Substitutions in an antibody Fv against a thioesterase

The target is a thioesterase from Gammaproteobacteria: MPRVKINMPEEFLFTMEHPVRFSDLDYAKHLNSVAMVHILHEARLQFLASLGLTEANIFGLGMVVTDMAVDYRSQSFAKDVLVIEVGVSRFNKYGCDICFQITNSALDRVVCNAKQGVVFFDFDKHKIAAVPLAFKSLVGESDE

The starting Fv, with its heavy and light chains each numbered sequentially, is: VH: EVTLKESGPALVKPTQTLTLTCTFSGFSLETPGVGVGWIRQPPGKALEWLANIWYDDKEVYNPSLKNRLTISKDTSKNQVVLTMTNMDPVDTATYYCARSRHGAFDVWGQGTMVTVSS VL: DIQMTQSPSSLSASVGDRVTITCLASEDIEFSLAWYQQKPGKAPKLLIYAADNLQSGVPSRFSGSGSGTDYTLTISSLQPEDFATYYCQQSYDGVVTFGGGTKVEIK

Folding the sequences together gives this model.
Amino acid sequence: MPRVKINMPEEFLFTMEHPVRFSDLDYAKHLNSVAMVHILHEARLQFLASLGLTEANIFGLGMVVTDMAVDYRSQSFAKDVLVIEVGVSRFNKYGCDICFQITNSALDRVVCNAKQGVVFFDFDKHKIAAVPLAFKSLVGESDE
Amino acid sequence: EVTLKESGPALVKPTQTLTLTCTFSGFSLETPGVGVGWIRQPPGKALEWLANIWYDDKEVYNPSLKNRLTISKDTSKNQVVLTMTNMDPVDTATYYCARSRHGAFDVWGQGTMVTVSS
Amino acid sequence: DIQMTQSPSSLSASVGDRVTITCLASEDIEFSLAWYQQKPGKAPKLLIYAADNLQSGVPSRFSGSGSGTDYTLTISSLQPEDFATYYCQQSYDGVVTFGGGTKVEIK
């Protein structure tokens, strides 16, 4: 079967650490694939917070995840520390991709590549809205 | 712009200790997941990794050389230092420092040639 | 220690050819493999990391593939500037090992 291919952005805008916890493991004592999705969600929220934003308020709009892809590369175990890097790419009129690269800090080993496709939602008008120019400026021009 | 530059002596006598300094700019060695490594290449031969030092102070050495190597960093000066003891003519090589991320060396210095001879 | 067997050690090819270079690891390295290009007198340049992730600024004619112990670098249509020596590198257990290199020469 074809492997999911996820292109990473040129630069990442946010970095955090996540110690693998007992609650993150499956019955085989490896990092649970569902737990990874929880970790990605938290990383996206912390990324937004680092910009002074929330999912509910991106310059007056909400951010909604429309799709997700996760490419699992290597296993992780309790007490490993994951380094999670977050970036943004593939802007279109209504959205973009939030991209994630997760590395095991002890081994400098890529654990996972992931992306979440997002759109911007106007709660007052109950419809998808154009990506705020302020958001694009904040993330698309922050790094070279 | 990310850059790294190696500095140190071009000529070392056998049994002496080699000290090389990597001065870098455009990134912080305090950023999670970032490291700096040293790699050497004898003339006409393959690349050989020597050591890495990581943002969290972890040091990793080539097992065949670990008794001869010490790596250290001064993050306030953006420097990494490699010390290699008991130099021998077989250690003649170009020595590179490079930024390490994602299991790879994504930016390299230009290298410095070190010749070991009597 | 994980050993990397890179093959071939050299090859001759013409502009426009499809070129493949292989690396065999002595044990499963779980995609912890990078590919480098080196021209005479220059430092190596990263092409591919994590087996198949293209480094920023590298032409799309370069691609990586493989899993487990077997990894491949492919140049889909060789260009004049691609004549160089290529190295693979593993970092699975934090210890780094390079392959012996593959010299790509003009036919």
């Amino acid at each position: 079967m074809p492997r999911v291919k996820i292109n990473m952005p040129e630069e990442f805008l946010f970095t955090m650490e996540h110690p693998v916890r007992f609650s993150d493991l499956d019955y085989a004592k490896h990092l649970n694939s569902v737990a990874m999705v929880h970790i990605l969600h938290e990383a996206r929220l912390q990324f937004l917070a680092s910009l002074g934003l929330t999912e509910a308020n991106i310059f007056g709009l909400g951010m909604v995840v429309t799709d997700m892809a996760v490419d699992y590369r290597s296993q992780s175990f309790a007490k490993d520390v994951l380094v999670i890097e977050v970036g943004v790419s593939r802007f279109n009129k209504y959205g973009c991709d939030i991209c994630f690269q997760i590395t095991n800090s002890a081994l400098d080993r890529v654990v996972c590549n992931a992306k979440q496709g997002v759109v911007f939602f106007d709660f007052d008008k109950h419809k998808i809205a154009a990506v705020p120019l302020a958001f694009k400026s904040l993330v698309g021009e922050s790094d070279e | 712009e990310v850059t790294l530059k190696e500095s140190g002596p071009a000529l070392v006598k056998p049994t002496q200790t080699l000290t090389l300094t990597c001065t870098f700019s455009g990134f912080s060695l305090e950023t999670p997941g970032v490291g700096v490594g040293w790699i050497r290449q004898p003339p006409g031969k393959a690349l050989e990794w020597l050591a890495n030092i990581w943002y969290d102070d972890k040091e990793v050495y080539n097992p065949s050389l670990k008794n001869r190597l010490t790596i250290s960093k001064d993050t306030s000066k953006n420097q990494v230092v490699l010390t290699m003891t008991n130099m021998d003519p077989v250690d003649t090589a170009t020595y590179y420092c490079a930024r390490s991320r994602h299991g790879a060396f994504d930016v390299w210095g230009q290298g410095t040639m070190v010749t070991v001879s009597s | 220690d994980i050993q990397m067997t890179q093959s071939p050690s050299s090859l001759s090819a013409s502009v426009g050819d499809r070129v493949t270079i292989t690396c065999l690891a002595s044990e499963d390295i779980e995609f912890s493999l990078a590919w480098y290009q080196q021209k005479p007198g220059k430092a190596p340049k990263l092409l591919i990391y994590a087996a198949d992730n293209l480094q920023s600024g590298v032409p799309s004619r370069f691609s990586g593939s493989g899993s487990g112990t077997d990894y491949t670098l492919t140049i889909s249509s060789l260009q004049p500037e691609d004549f160089a020596t290529y190295y693979c590198q593993q970092s699975y257990d934090g210890v780094v090992t390079f392959g012996g290199g593959t010299k790509v020469e003009i036919k």

All structures and binding changes described here come from computational prediction, and none has been measured.

Round 1 makes the substitution Y92S in CDR-L3 of the light chain, and computed binding goes down. Light Tyr92 rests against target Arg109 and hydrogen-bonds to it through its own backbone. Serine keeps the bond but gives up the packing, which suggests that side-chain bulk matters here. The starting design remains the running best.

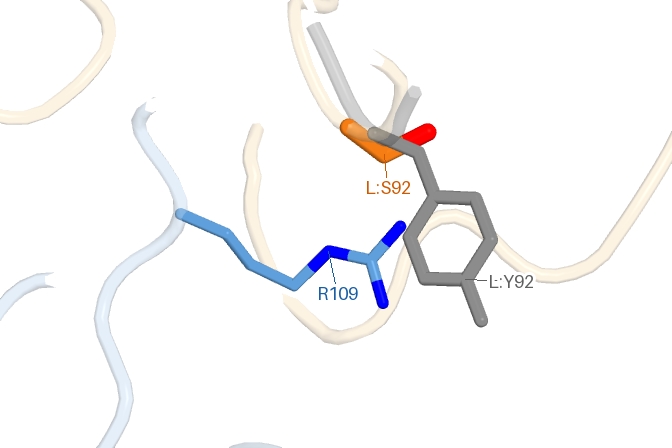
Light Y92S beside target Arg109, with the old side chain in gray, the new one in orange and the target in blue. In every panel, a dashed line is a polar contact in that particular model; only those that persist from model to model count as bonds in the text.

In round 2, heavy K58R in CDR-H2 is predicted to improve binding. Lysine simply lies against target Ala106. Arginine keeps that contact and adds hydrogen bonds to the backbone of target Ser105 and Ala106, a job that suits its donor-rich guanidinium group. Light Tyr49 also gains packing and a hydrogen bond with target Gln101, so the benefit may be partly indirect. K58R joins the running best.

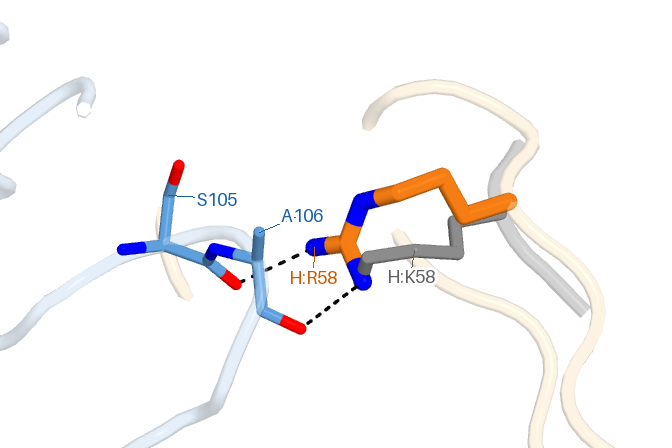
Heavy K58R with target Ser105 and Ala106.

Round 3 tries heavy G33K in CDR-H1, which comes out behind in the prediction. Glycine only grazes target Val83 and Asp108, whereas lysine lies along target Val83, Glu85 and Thr103, with a salt bridge to Glu85 and a hydrogen bond to Thr103. However, heavy Pro32 loses its packing against target Glu17 and Val83, as does heavy Tyr55 against target Ser105. Making room for lysine apparently costs more than its new contacts repay, and glycine stays.

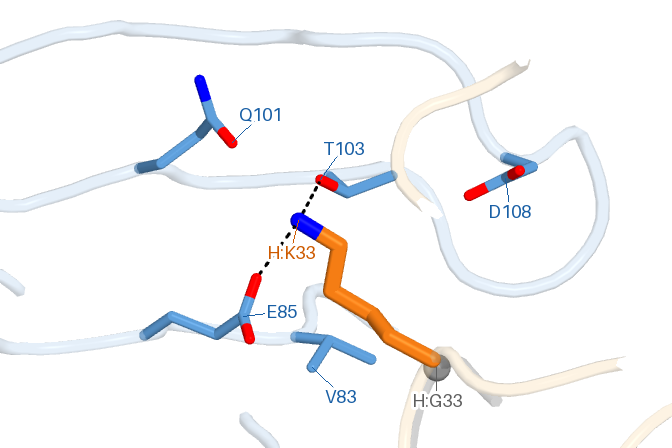
Heavy G33K among target Val83, Glu85, Gln101, Thr103 and Asp108.

Light S32Q, in CDR-L1, is predicted to be neutral in round 4. Serine hardly reaches target Arg109, while the longer glutamine leans on it and hydrogen-bonds to the backbone of target Val110. Meanwhile the bond between light Tyr49 and target Gln101 disappears. Gain and loss may cancel, and the substitution is not kept.

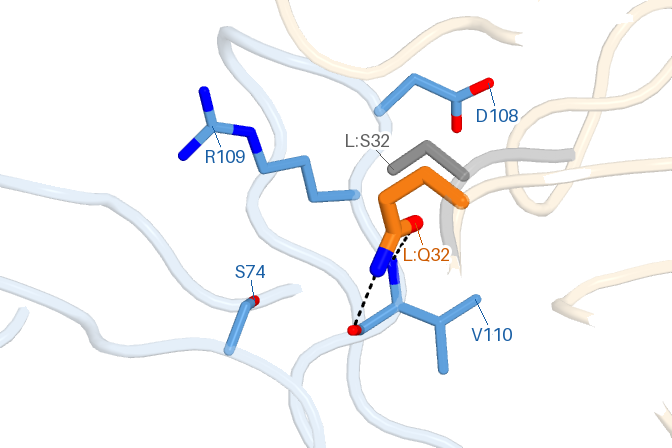
Light S32Q near target Ser74, Asp108, Arg109 and Val110.

Round 5 returns to CDR-H2 with heavy R58F, and computed binding goes down sharply. The variant cannot be placed reliably on the target, so its contacts are unknown. A phenyl ring cannot donate the hydrogen bonds that arginine makes to the backbone of target Ser105 and Ala106, which is plausibly part of the cost. The running best keeps arginine.

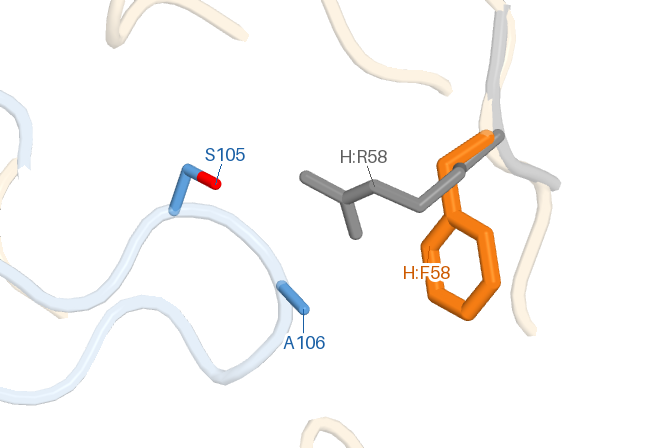
Heavy R58F, laid onto the earlier design's pose, with target Ser105 and Ala106.

In round 6, heavy A104H in CDR-H3 is predicted to be strongly deleterious. Alanine sits just within reach of target Asp108, and histidine finds no lasting contact with the target. Heavy Tyr55 also stops packing against target Ser105, and light Tyr49 loses its hold on target Gln101. The larger ring may disturb the loop and its neighbours, and alanine is retained.

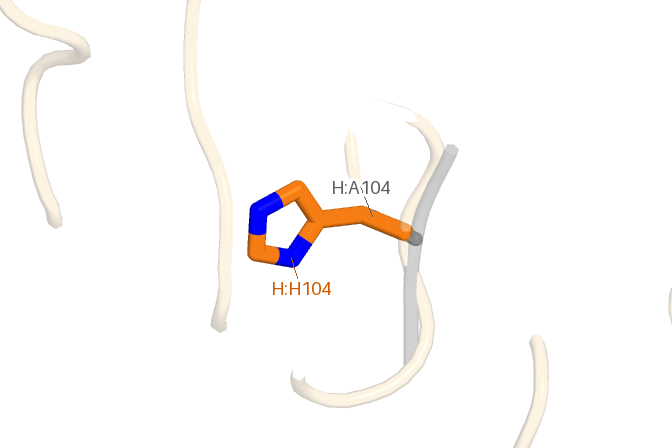
Heavy A104H, with no target residue close enough to be drawn.

Round 7 tests light Y92L, and computed binding is essentially unchanged. Like tyrosine, leucine lies against target Arg109 and bonds to it through the backbone. Elsewhere, light Glu30 gains a hydrogen bond to target Ser74 and light Asp93 a salt bridge with Arg109, without net benefit. Taken with the serine result, this suggests that the position needs bulk, though not necessarily an aromatic ring. Tyrosine stays.

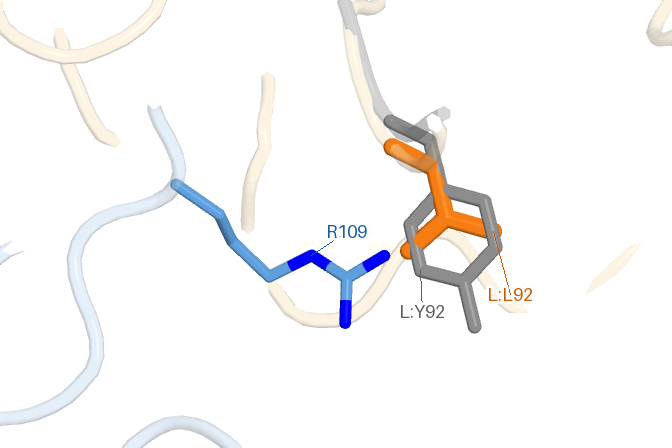
Light Y92L beside target Arg109.

Heavy Y55N, the CDR-H2 substitution of round 8, is predicted to impair binding. Tyrosine hydrogen-bonds to target Glu17 and fits against both Glu17 and Ser105. Asparagine holds no consistent contact with the target. Although its amide can form hydrogen bonds, it is probably too short to replace a hydroxyl carried at the end of a ring. The substitution is dropped.

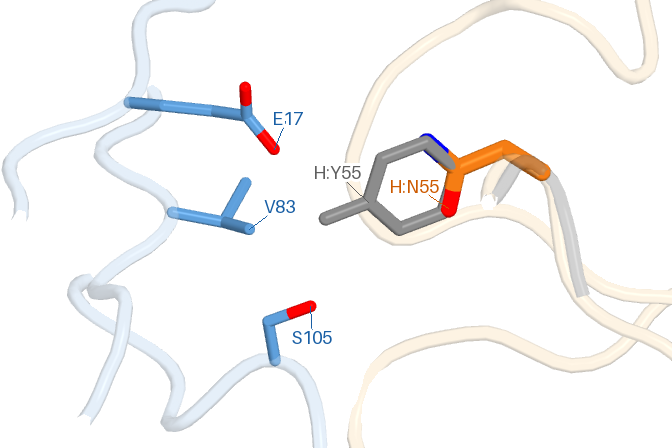
Heavy Y55N with target Glu17, Val83 and Ser105.

In round 9, heavy R58V comes out far behind in the prediction and is discarded. As with phenylalanine, there is no trustworthy model of the complex to inspect. Valine is short and has no side-chain donors for the target backbone at Ser105 and Ala106. Since a large and a small hydrophobic residue both fare badly, the position seems to favor a long, positively charged side chain, with arginine ahead of lysine.

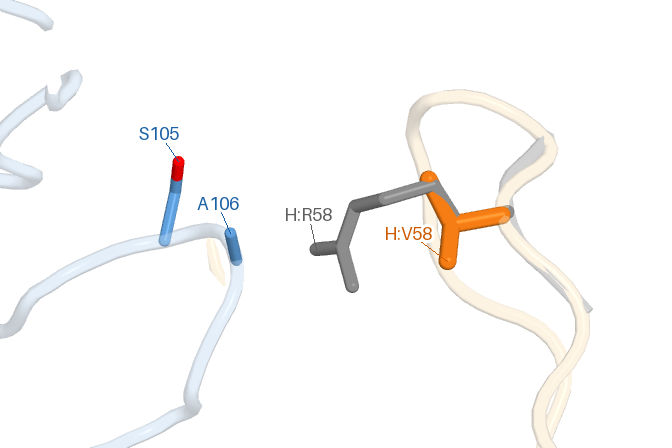
Heavy R58V, superimposed on the earlier design's pose, with target Ser105 and Ala106.

Computed binding goes down in round 10 with light S56D in CDR-L2. Serine sits against target Glu10, and aspartate keeps that contact while bringing one negative charge close to another. Repulsion is the likely explanation. The hydrogen bond from light Tyr49 to target Gln101 is also lost and may contribute. The running best is unchanged.

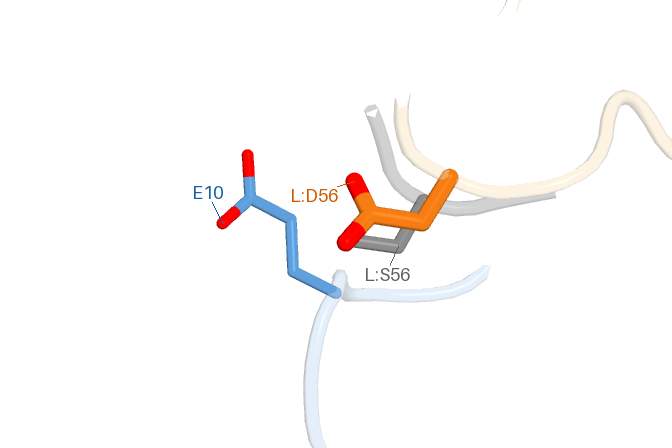
Light S56D next to target Glu10.

Round 11 makes light S56Y at the same position, and it comes out level in the prediction. Tyrosine touches target Glu10 as serine does and adds no new interaction. A large uncharged residue is thus tolerated, which supports the inference that aspartate's problem is its charge. Serine is retained.

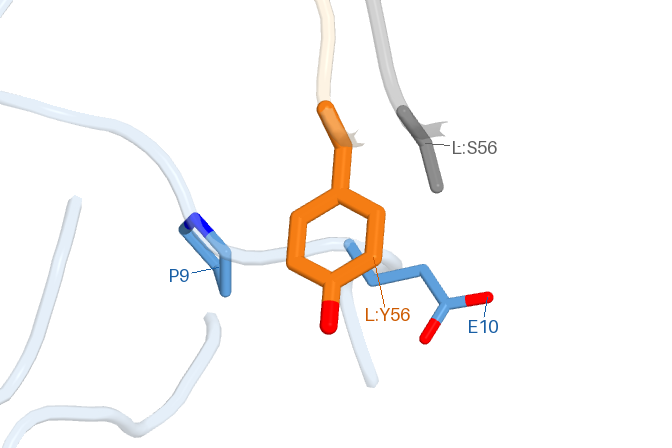
Light S56Y with target Pro9 and Glu10.

In round 12, heavy W54Y in CDR-H2 is predicted to be beneficial. Both rings lie against target Asp108, and the differences appear elsewhere. Heavy Ser100 gains a hydrogen bond to Asp108, heavy His102 settles against target Val110, and light Glu30 bonds to target Ser74. Perhaps the smaller ring lets the other loops sit more snugly. W54Y is carried forward alongside K58R.

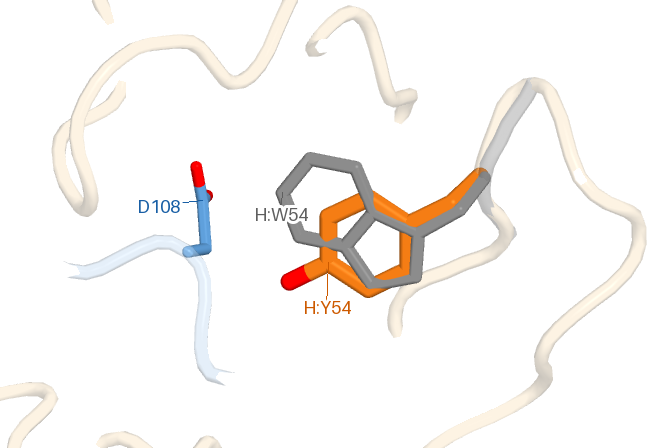
Heavy W54Y beside target Asp108.

Round 13 introduces heavy G103N in CDR-H3, and computed binding goes down steeply. The glycine backbone hydrogen-bonds to both the backbone and the side chain of target Asp108. Asparagine still bonds to Asp108 and packs against it, but the direct backbone-to-backbone link is gone. Heavy His102 also loses contact with target Val110, and light Glu30 loses its bonds to target Ser74 and Arg109. Glycine probably allows a close approach or a loop shape that asparagine cannot match, and it stays.

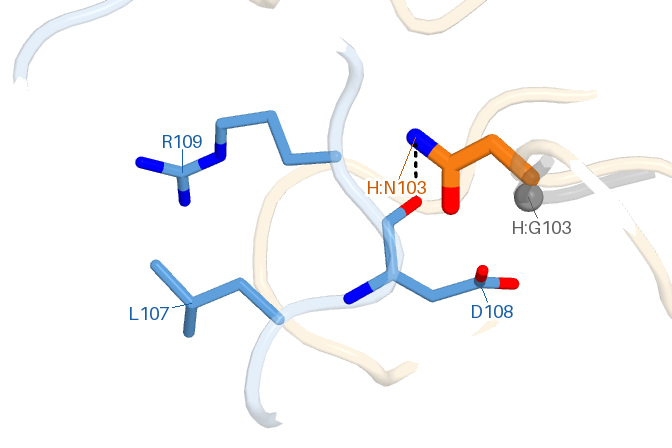
Heavy G103N with target Leu107, Asp108 and Arg109.

Round 14 changes the neighbouring residue with heavy H102R, which comes out behind in the prediction. Histidine hydrogen-bonds to target Glu85 and Gln101 and lies against Gln101 and Val110. Arginine forms a salt bridge with Glu85, keeps the Gln101 bond and the backbone bond to target Asp108, and shifts its packing to target Phe12. The bond from light Glu30 to target Ser74 is lost. The compact ring seems to fit better despite arginine's charge pairing, so histidine remains.

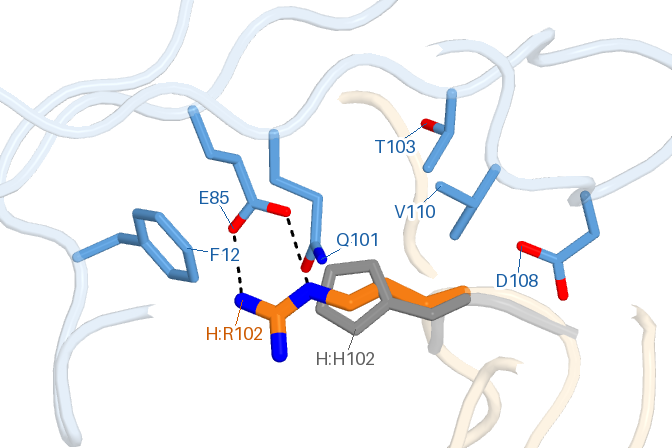
Heavy H102R among target Phe12, Glu85, Gln101, Thr103, Asp108 and Val110.

With light N53F in CDR-L2, computed binding goes up in round 15. Asparagine only brushes target Lys5, Ile6, Met8, Arg73, Gln101 and Asn113. Phenylalanine makes fuller contact with Met8, Arg73 and Asn113, probably filling a loosely occupied space where methionine and the aliphatic stem of arginine suit a ring. This appears to outweigh heavy His102 losing its hydrogen bond and packing with Gln101. N53F enters the running best.

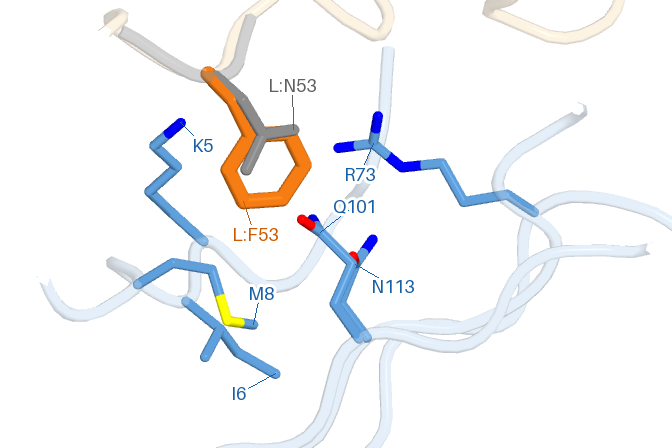
Light N53F among target Lys5, Ile6, Met8, Arg73, Gln101 and Asn113.

In round 16, heavy D106G in CDR-H3 is predicted to be neutral. Neither residue engages the target consistently. Heavy Tyr54 gains a hydrogen bond to target Asp108, light Phe31 trades target Pro2 for Arg3, and light Ser67 loses its bond to the backbone of target Met1. These shifts seem to balance, and the substitution is not adopted.

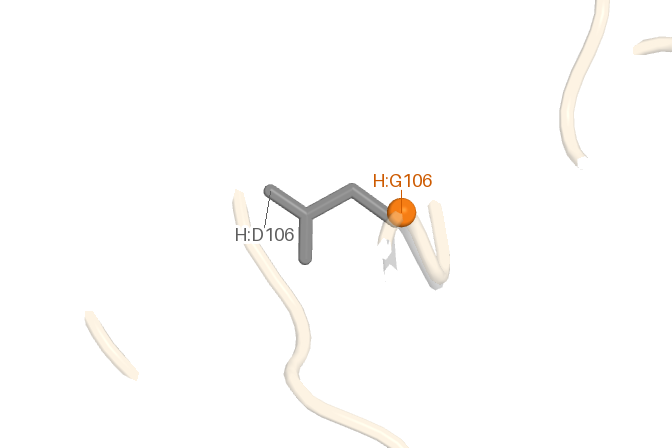
Heavy D106G, with no target residue near enough to show.

The best design combines heavy W54Y, heavy K58R and light N53F. It comes out far ahead of the start in the prediction, with a confidently modelled interface.

Its sequence is: VH: EVTLKESGPALVKPTQTLTLTCTFSGFSLETPGVGVGWIRQPPGKALEWLANIYYDDREVYNPSLKNRLTISKDTSKNQVVLTMTNMDPVDTATYYCARSRHGAFDVWGQGTMVTVSS VL: DIQMTQSPSSLSASVGDRVTITCLASEDIEFSLAWYQQKPGKAPKLLIYAADFLQSGVPSRFSGSGSGTDYTLTISSLQPEDFATYYCQQSYDGVVTFGGGTKVEIK

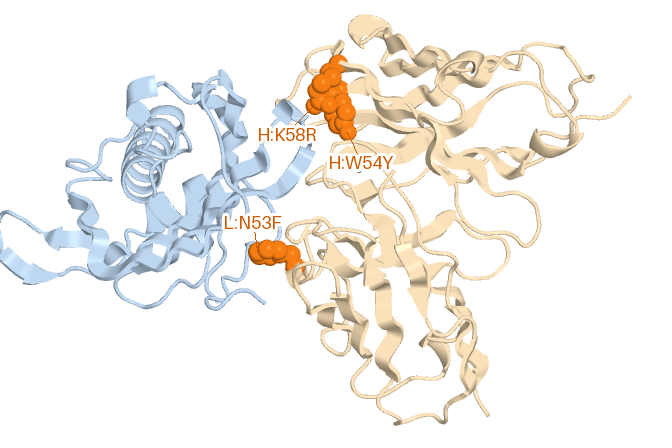
The whole final complex, with the target in pale blue, the binder in pale orange and the side chains that differ from the start as orange spheres.

The predictions favor a binder that closely follows the target from Ser105 to Val110. On the heavy chain, this means arginine at 58 to bond to the target backbone, tyrosine in preference to tryptophan at 54, and glycine at 103 for backbone pairing with target Asp108. Heavy Tyr55 supplies the reach to target Glu17, and heavy His102 offers a compact polar ring to target Glu85 and Val110. On the light chain, the predictions favor tyrosine or leucine at 92 against target Arg109, and phenylalanine at 53 against target Met8, Arg73 and Asn113. Light Asp52 pairs with target Lys5 and Arg73 in the model, although no substitution tests its importance.

The predictions disfavor hydrophobic replacements at heavy 58, larger residues at heavy 33, 103 and 104, short side chains at heavy 55 and light 92, and a negative charge at light 56 beside target Glu10. They also give no reward for a new salt bridge to target Glu85 when it comes at the expense of existing packing.